# Minibinder design against a Tupanvirus RING-type E3 ubiquitin transferase

The target is a RING-type E3 ubiquitin transferase from Tupanvirus, possibly one domain of the full protein. The site runs along a long helix and onto neighbouring loops in the cysteine-rich C-terminal region.

Target sequence: MGQFYLCSELNCNRKYITKNKLVKHFLDAHEIIKTENEIGEPVEITKENKKEVETKKDKLKQKEIQEDRIKDINRKKQLELEAKTEAERELKEKYMEQYKKLEQSKLEVEQKQMELSKKWLEIVTRVQNRIKENSSECSLCVEEVADTACIPCGHKNFCRECIENYLKSYHQNGCPVCRQEVKSLVKIYS

Starting binder, 63 residues forming two helices joined by a loop: GPKERRRALVHSFPILSPAFEMASESLTEVIAIDSLSDEKKRMEEEIMAAMQRMIDILEDLLN

Here is the predicted structure of the unmutated complex.
């Protein structure tokens, strides 16, 4: 007995004098491709230590296998955690994009509403000015003298009969020119 | 004629003014809905079209 290069595989007790022969054995017996650089140092084998050496080699291989199993389990757990984290990030981005679209849609319609309200105010001003234009004729019938003013707003654009009938018909007591409440009517002599 | 348009303004304005205000309030309520549905968009467009029609009616009577 002497110094030998041992096969490291479980329950394989083959040994060889040279690294080259051990490399070939790994390929032929175990389908493992190794280089001579991957072969460790030779060991001294005697009758007294043969069983001990074989047992120690197998224990080391078993420990290596167990360590590889643990490492693989940890790698898979990390990949799962990374995938879960990425899925959560993608869902959050999707929600944020939906909120951005909703906010933008609201702002666009609010802008259009503001434009319509501005046009309305301009038109209302023009309508009120047209009705206020000094006219001797009642704006409702166009037949009688405009001689009756709404109090408190002061608009004198109607004959008495028309403004009385208008206020009764609408039940809101508002001046046709400005919509302010009409508390009384006064005939204006001129 | 001009007199007929002035009369139409006096009769139309008290009706259209509160109708426009109600439409604008309704639009504000619809805008506030947290949805991007086609139904919401259709409601917004219909209300704005009604508001525009009221503007157009008064503008035509002014001209």
């Amino acid at each position: 007995m002497g110094q030998f290069y041992l096969c490291s595989e479980l329950n394989c007790n083959r040994k060889y004098i040279t690294k080259n022969k051990l490399v070939k054995h790994f390929l032929d017996a175990h389908e493992i491709i190794k280089t001579e650089n991957e072969i460790g140092e030779p060991v001294e084998i005697t009758k007294e230590n043969k069983k001990e050496v074989e047992t120690k080699k197998d224990k080391l291989k078993q420990k290596e296998i167990q360590e590889d199993r643990i490492k693989d389990i940890n790698r898979k757990k990390q990949l799962e955690l990374e995938a879960k984290t990425e899925a959560e990030r993608e869902l959050k981005e999707k929600y944020m994009e939906q909120y951005k679209k909703l906010e933008q849609s609201k702002l666009e319609v609010e802008q259009k509403q503001m434009e319509l309200s501005k046009k309305w105010l301009e038109i209302v001003t023009r309508v009120q000015n047209r009705i206020k234009e000094n006219s001797s004729e009642c704006s409702l019938c166009v037949e009688e003298v405009a001689d009756t003013a709404c109090i408190p707003c002061g608009h004198k654009n109607f004959c008495r009969e028309c403004i009385e009938n208008y206020l009764k018909s609408y039940h809101q007591n508002g001046c046709p020119v400005c919509r302010q409440e009409v508390k009384s009517l006064v005939k204006i002599y001129s | 004629g001009p007199k007929e348009r002035r009369r139409a303004l006096v009769h139309s304005f008290p009706i259209l003014s509160p109708a426009f205000e109600m439409a604008s309030e309704s639009l504000t309520e619809v805008i506030a809905i947290d949805s991007l549905s086609d139904e919401k968009k259709r409601m917004e467009e219909e209300i704005m079209a009604a508001m525009q029609r009221m503007i157009d009616i008064l503008e035509d009577l002014l001209n």

Nothing here is measured in the lab: all structures and outcomes are computed predictions. Each design mutates the working design, meaning the best binder up to that point, and is compared with it.

## 1. Positions 17 and 52

With glycine in place of Ser17 in the first helix and methionine in place of Gln52 in the second, the variant is predicted to bind about as strongly as the starting binder.

Ser17 hydrogen-bonds to the target's Arg179, whereas glycine only grazes that residue and Trp120. Methionine lies against the target's Leu116, as glutamine does. The serine's hydrogen bond seems to contribute little, unless the methionine offsets its loss. Neither mutation is kept.

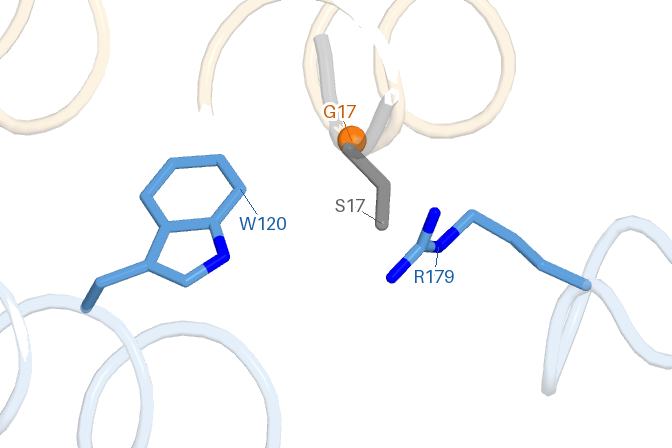
Glycine in place of Ser17 beside target Trp120 and Arg179, with the old side chain in gray, the new in orange and target residues in blue. Here and below, any dashes link polar atoms that lie close in one sampled model; only those that persist from model to model count as bonds in the text.

## 2. Positions 14 and 34

Isoleucine in place of Pro14 in the first helix, with asparagine in place of Asp34 in the loop, gives a predicted gain in affinity.

Isoleucine meets the same target residues as proline, Tyr166 and Pro176. Asn34 stays against the target's Leu102 and exchanges aspartate's salt bridge to Lys106 for a hydrogen bond. Near the binder's N-terminus, Lys3 and Arg7 gain hydrogen bonds to the target backbone, Arg6 trades its hydrogen bonds for a salt bridge to Glu137, and Val10 leaves Leu140.

Removing a proline may let the helix settle better while keeping a nonpolar contact, but neither mutation is tested alone. Both enter the working design.

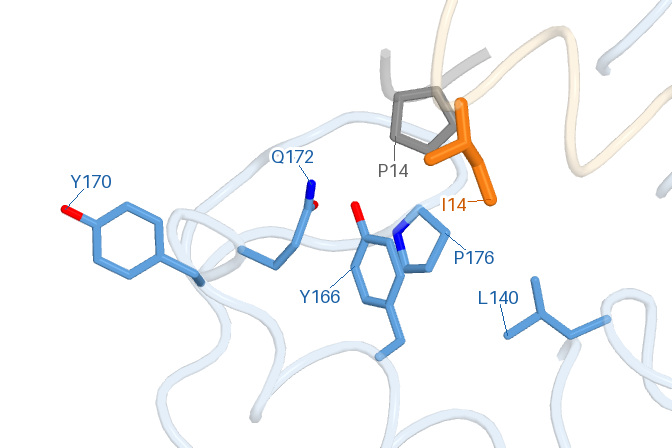
Isoleucine in place of Pro14, with target Leu140, Tyr166, Tyr170, Gln172 and Pro176.

## 3. Positions 32 and 33

If glutamine is introduced in place of Ala32 and tyrosine in place of Ile33, predicted binding is essentially unchanged.

At the junction of the first helix and the loop, both original residues only skim the target around Lys106. The larger replacements do little more, although glutamine also brushes the target's Glu110. These side chains probably sit too far out to matter, and neither mutation is retained.

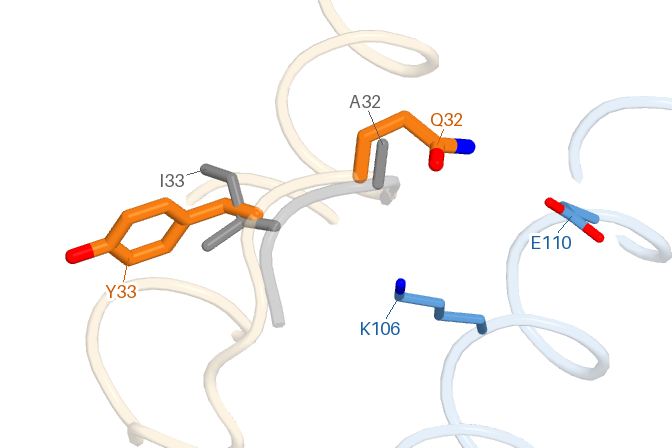
Glutamine in place of Ala32 and tyrosine in place of Ile33, with target Lys106 and Glu110.

## 4. Position 59

Leucine in place of Glu59, late in the second helix, yields a binder likely on par with the working design.

Both side chains rest against the target's Ile123. Leucine looks like a natural partner for it, but as the binder's Ile55 gains contact with Ile123, its Leu62 loses it. The packing appears to be redistributed with no net benefit. Glu59 stays.

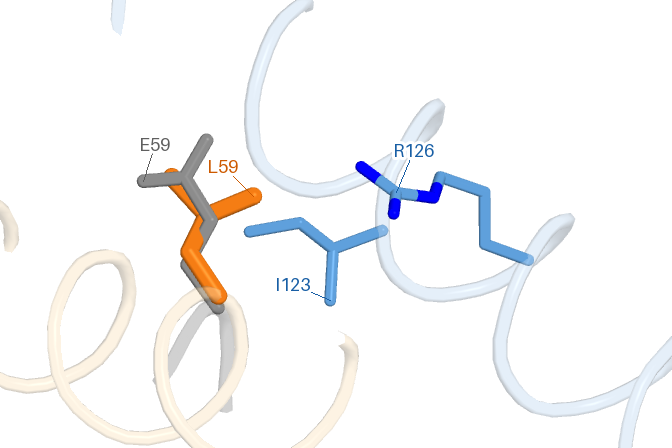
Leucine in place of Glu59, with target Ile123 and Arg126.

## 5. Positions 7 and 41

The binder receives methionine in place of Arg7 in the first helix and tyrosine in place of Lys41 in the second. The computed outcome is no real change.

Arg7 forms a salt bridge with the target's Glu143, hydrogen-bonds to the Cys141 backbone and touches Val142. Methionine keeps only nonpolar contact with Cys141 and Val142, which suggests the polar links are dispensable. Position 41 has no consistent partner on the target with either side chain. The working design stands.

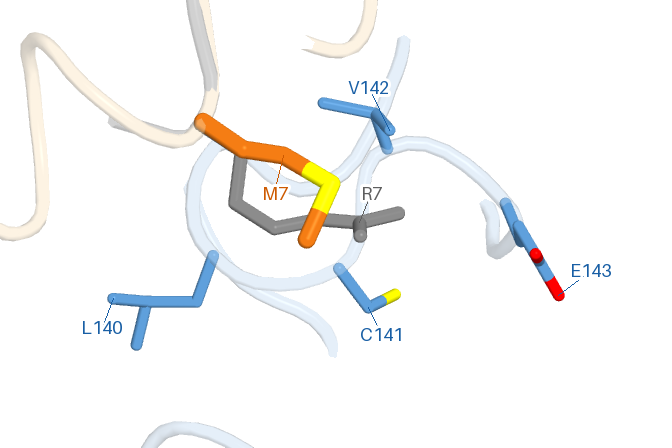
Methionine in place of Arg7, with target Leu140, Cys141, Val142 and Glu143.

## 6. Positions 20 and 55

With tyrosine in place of Phe20 and phenylalanine in place of Ile55, the modelled interface is plausibly as stable as before.

These residues, one from each binder helix, both meet the target's Leu116 and Trp120. Tyrosine keeps the Trp120 contact and hydrogen-bonds to the Leu116 backbone, while Phe55 shifts to Lys119 and Ile123. The new interactions seem merely to replace the old ones, and the pair is not adopted.

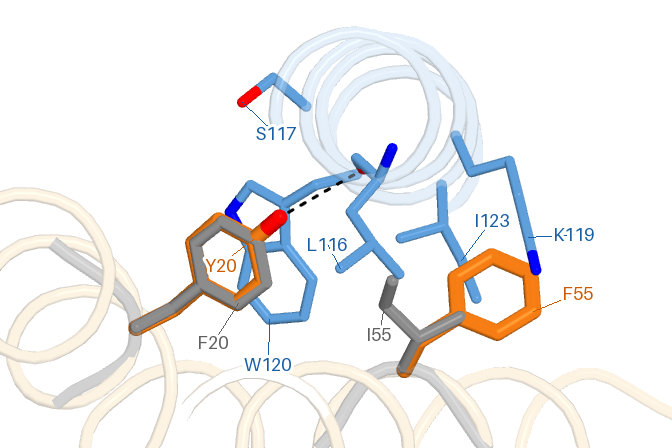
Tyrosine in place of Phe20 and phenylalanine in place of Ile55, with target Leu116, Ser117, Lys119, Trp120 and Ile123.

## 7. Position 17

The variant with tryptophan in place of Ser17 is predicted to bind more strongly than the working design.

In the working design, serine makes only glancing contact with the target's Trp120 and Arg179. Tryptophan lies against both and also reaches Val124 and Cys178, linking the target's long helix to its loop. Nearby, the binder's Phe13 picks up Val177 and its Pro18 picks up Arg179.

The broad indole ring probably fills space that serine and glycine both leave empty. As the only mutation, it can be credited with the gain, and Trp17 joins the working design.

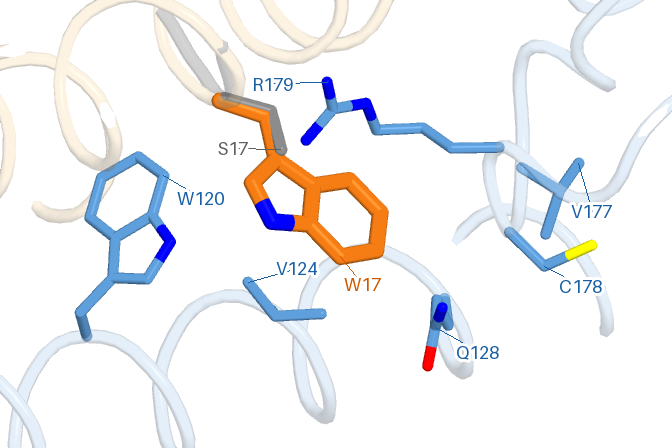
Tryptophan in place of Ser17, with target Trp120, Val124, Gln128, Val177, Cys178 and Arg179.

## 8. Position 51

Threonine in place of Met51, in the second helix, leaves predicted affinity about level.

Methionine sits against the target's Leu116, which the shorter threonine hardly reaches. The binder's Phe20 and Ile55 also slip off Leu116. The contacts do not explain why this thinner packing costs so little. Met51 remains.

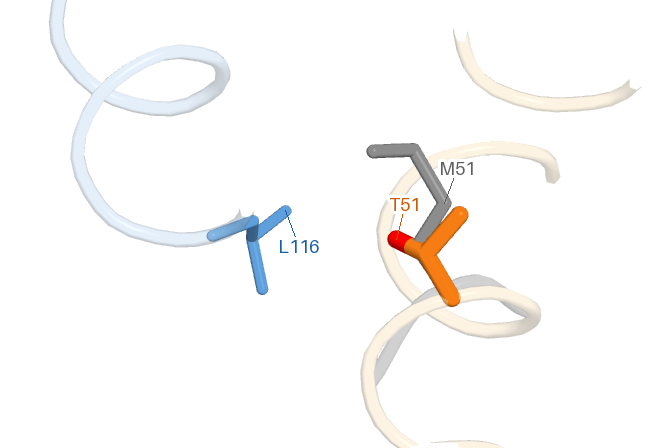
Threonine in place of Met51, with target Leu116.

## 9. Position 33

If glutamate goes in place of Ile33 in the loop, binding is expected to stay much the same.

Either side chain only brushes the target's Leu102 and Lys106, and the added negative charge forms no salt bridge with the lysine. Together with the earlier tyrosine, this points to a peripheral, permissive position. The mutation is dropped.

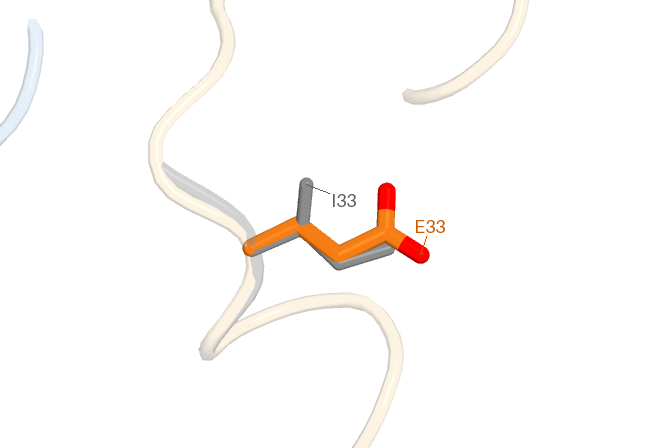
Glutamate in place of Ile33, with no target residue near enough to be drawn.

## 10. Positions 14 and 31

Arginine in place of Ile14 and glutamate in place of Ile31, both in the first helix, make what is likely a far poorer binder than the working design.

Arginine still touches the target's Tyr166 but loses Pro176. Glu31 keeps isoleucine's target neighbours, Lys106, Val109 and Glu110, which brings it close to the like charge of Glu110. The binder's His11 also loses a hydrogen bond to the Leu140 backbone, and its Met48 leaves Val109.

Charge repulsion and the loss of nonpolar packing are both plausible causes, and the two mutations cannot be separated. Both isoleucines stay.

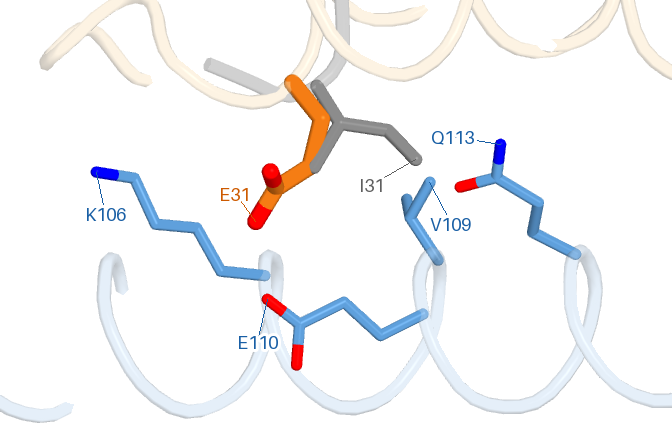
Glutamate in place of Ile31, with target Lys106, Val109, Glu110 and Gln113.

## 11. Positions 27 and 44

The next change puts phenylalanine in place of Leu27 in the first helix and leucine in place of Glu44 in the second. Predicted binding holds roughly steady.

Phenylalanine covers the target's Val109 and Gln113 as leucine does, and position 44 still meets Val109. The binder's Ser24 and Thr28 lose their hydrogen bonds to Gln113, while its Met48 moves against that residue. Added nonpolar surface may balance the lost bonds. Neither mutation carries forward.

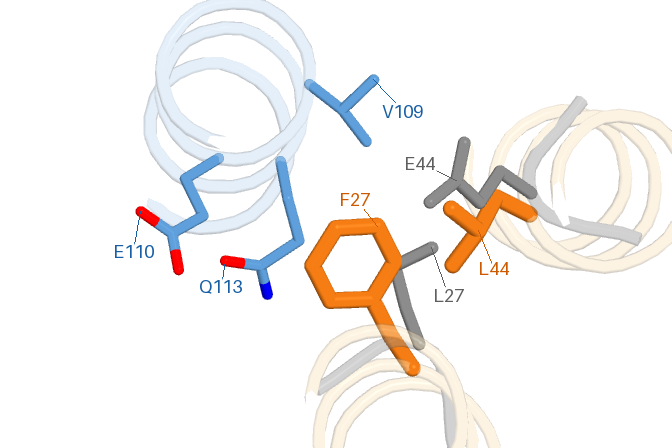
Phenylalanine in place of Leu27 and leucine in place of Glu44, with target Val109, Glu110 and Gln113.

## 12. Positions 6 and 31

After phenylalanine goes in place of Arg6 and valine in place of Ile31, both in the first helix, the interface is modelled as about equally stable.

Position 6 gives up its salt bridge to the target's Glu137 and spreads over Arg130, Ile131, Asn134, Ser139 and Val142, apparently an even trade. Valine preserves all of isoleucine's target partners, consistent with position 31 suiting a branched nonpolar side chain. The working design is unchanged.

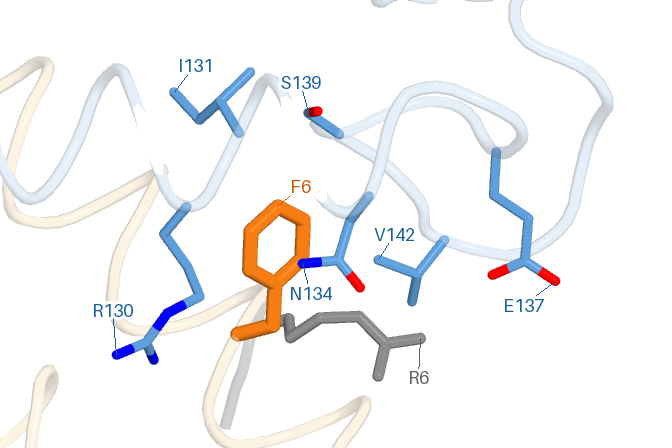
Phenylalanine in place of Arg6, with target Arg130, Ile131, Asn134, Glu137, Ser139 and Val142.

## 13. Positions 27 and 59

With tyrosine in place of Leu27 and phenylalanine in place of Glu59, the variant is expected to bind about as strongly as the working design.

Tyrosine keeps leucine's contacts with the target's Val109 and Gln113. Phenylalanine stays on the target's Ile123 but gives up the salt bridge that Glu59 now makes with Arg126. Neither ring finds a new partner, which may be why the extra bulk brings nothing. Both are set aside.

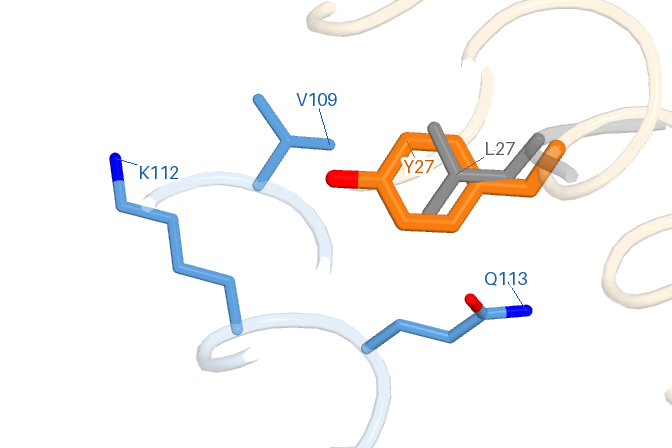
Tyrosine in place of Leu27, with target Val109, Lys112 and Gln113.

## 14. Position 36

Phenylalanine in place of Leu36, in the loop, comes out at about equal predicted affinity.

Leucine leans on the target's Lys101 and Leu102, whereas phenylalanine meets Ser105, a turn further along the helix. This end of the interface seems to accept either arrangement. Leu36 is retained.

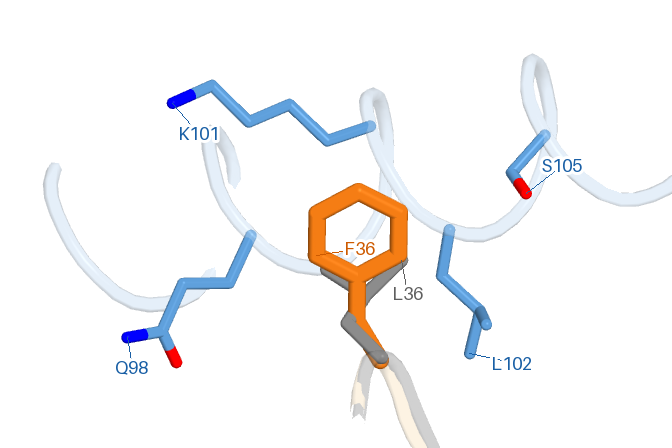
Phenylalanine in place of Leu36, with target Gln98, Lys101, Leu102 and Ser105.

## 15. Positions 21 and 44

If threonine is put in place of Glu21 in the first helix and aspartate in place of Glu44 in the second, predicted binding is severely impaired.

In the working design, Glu21 forms a salt bridge with the target's Arg179, and Glu44 lies against Val109. The variant cannot be placed on the target with confidence, so its contacts are unknown.

Threonine cannot make that salt bridge, and aspartate offers less nonpolar surface than glutamate or the tolerated leucine. Both also favor helices less than glutamate does. Any of these could contribute, and both glutamates stay.

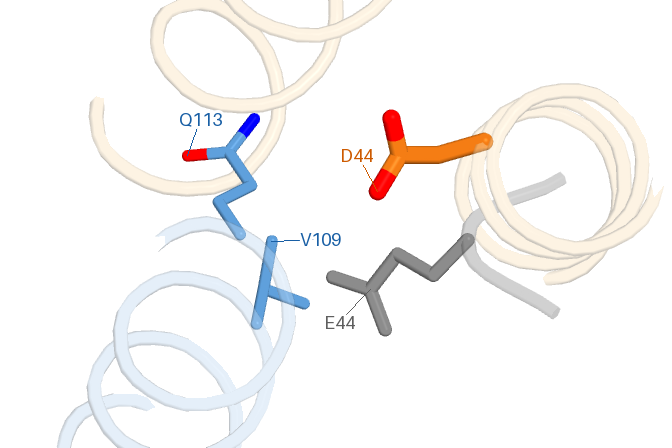
Aspartate in place of Glu44, with target Val109 and Gln113.

## The resulting binder

The best overall is design 7, which carries isoleucine in place of Pro14, tryptophan in place of Ser17 and asparagine in place of Asp34. It is predicted to bind far better than the starting binder, with a confidently modelled interface.

Final sequence: GPKERRRALVHSFIILWPAFEMASESLTEVIAINSLSDEKKRMEEEIMAAMQRMIDILEDLLN

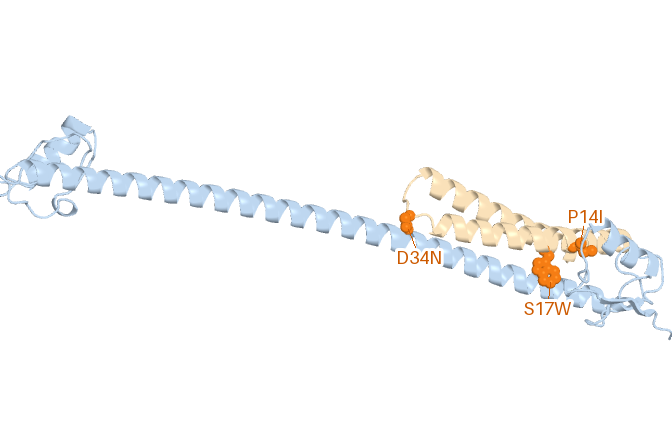
The final complex, with the target in pale blue, the binder in pale orange and side chains that differ from the start as orange spheres.

## What this target wants

The predictions favor a large aromatic side chain at binder position 17, where tryptophan spans the target's Trp120, Val124, Cys178 and Arg179. They also favor isoleucine at 14, against Tyr166 and Pro176, together with asparagine at 34, beside Lys106.

Along the target's long helix, the modelled interface rests on a nonpolar strip formed by the binder's Leu9, Phe13, Phe20, Leu27, Ile31, Met48, Ile55, Leu58 and Leu62, though several of these are never varied. Isoleucine or valine suits position 31, and Glu21 supplies a salt bridge to the target's Arg179. Binder positions 6, 7, 27, 32, 33, 36, 41, 51, 52 and 59 accept the substitutions tried without a predicted gain.

The predictions argue against charging positions 14 and 31 together, with an acid beside the target's Glu110 a particular suspect. They also argue against shortening Glu21 and Glu44 together, so both glutamates are best left in place.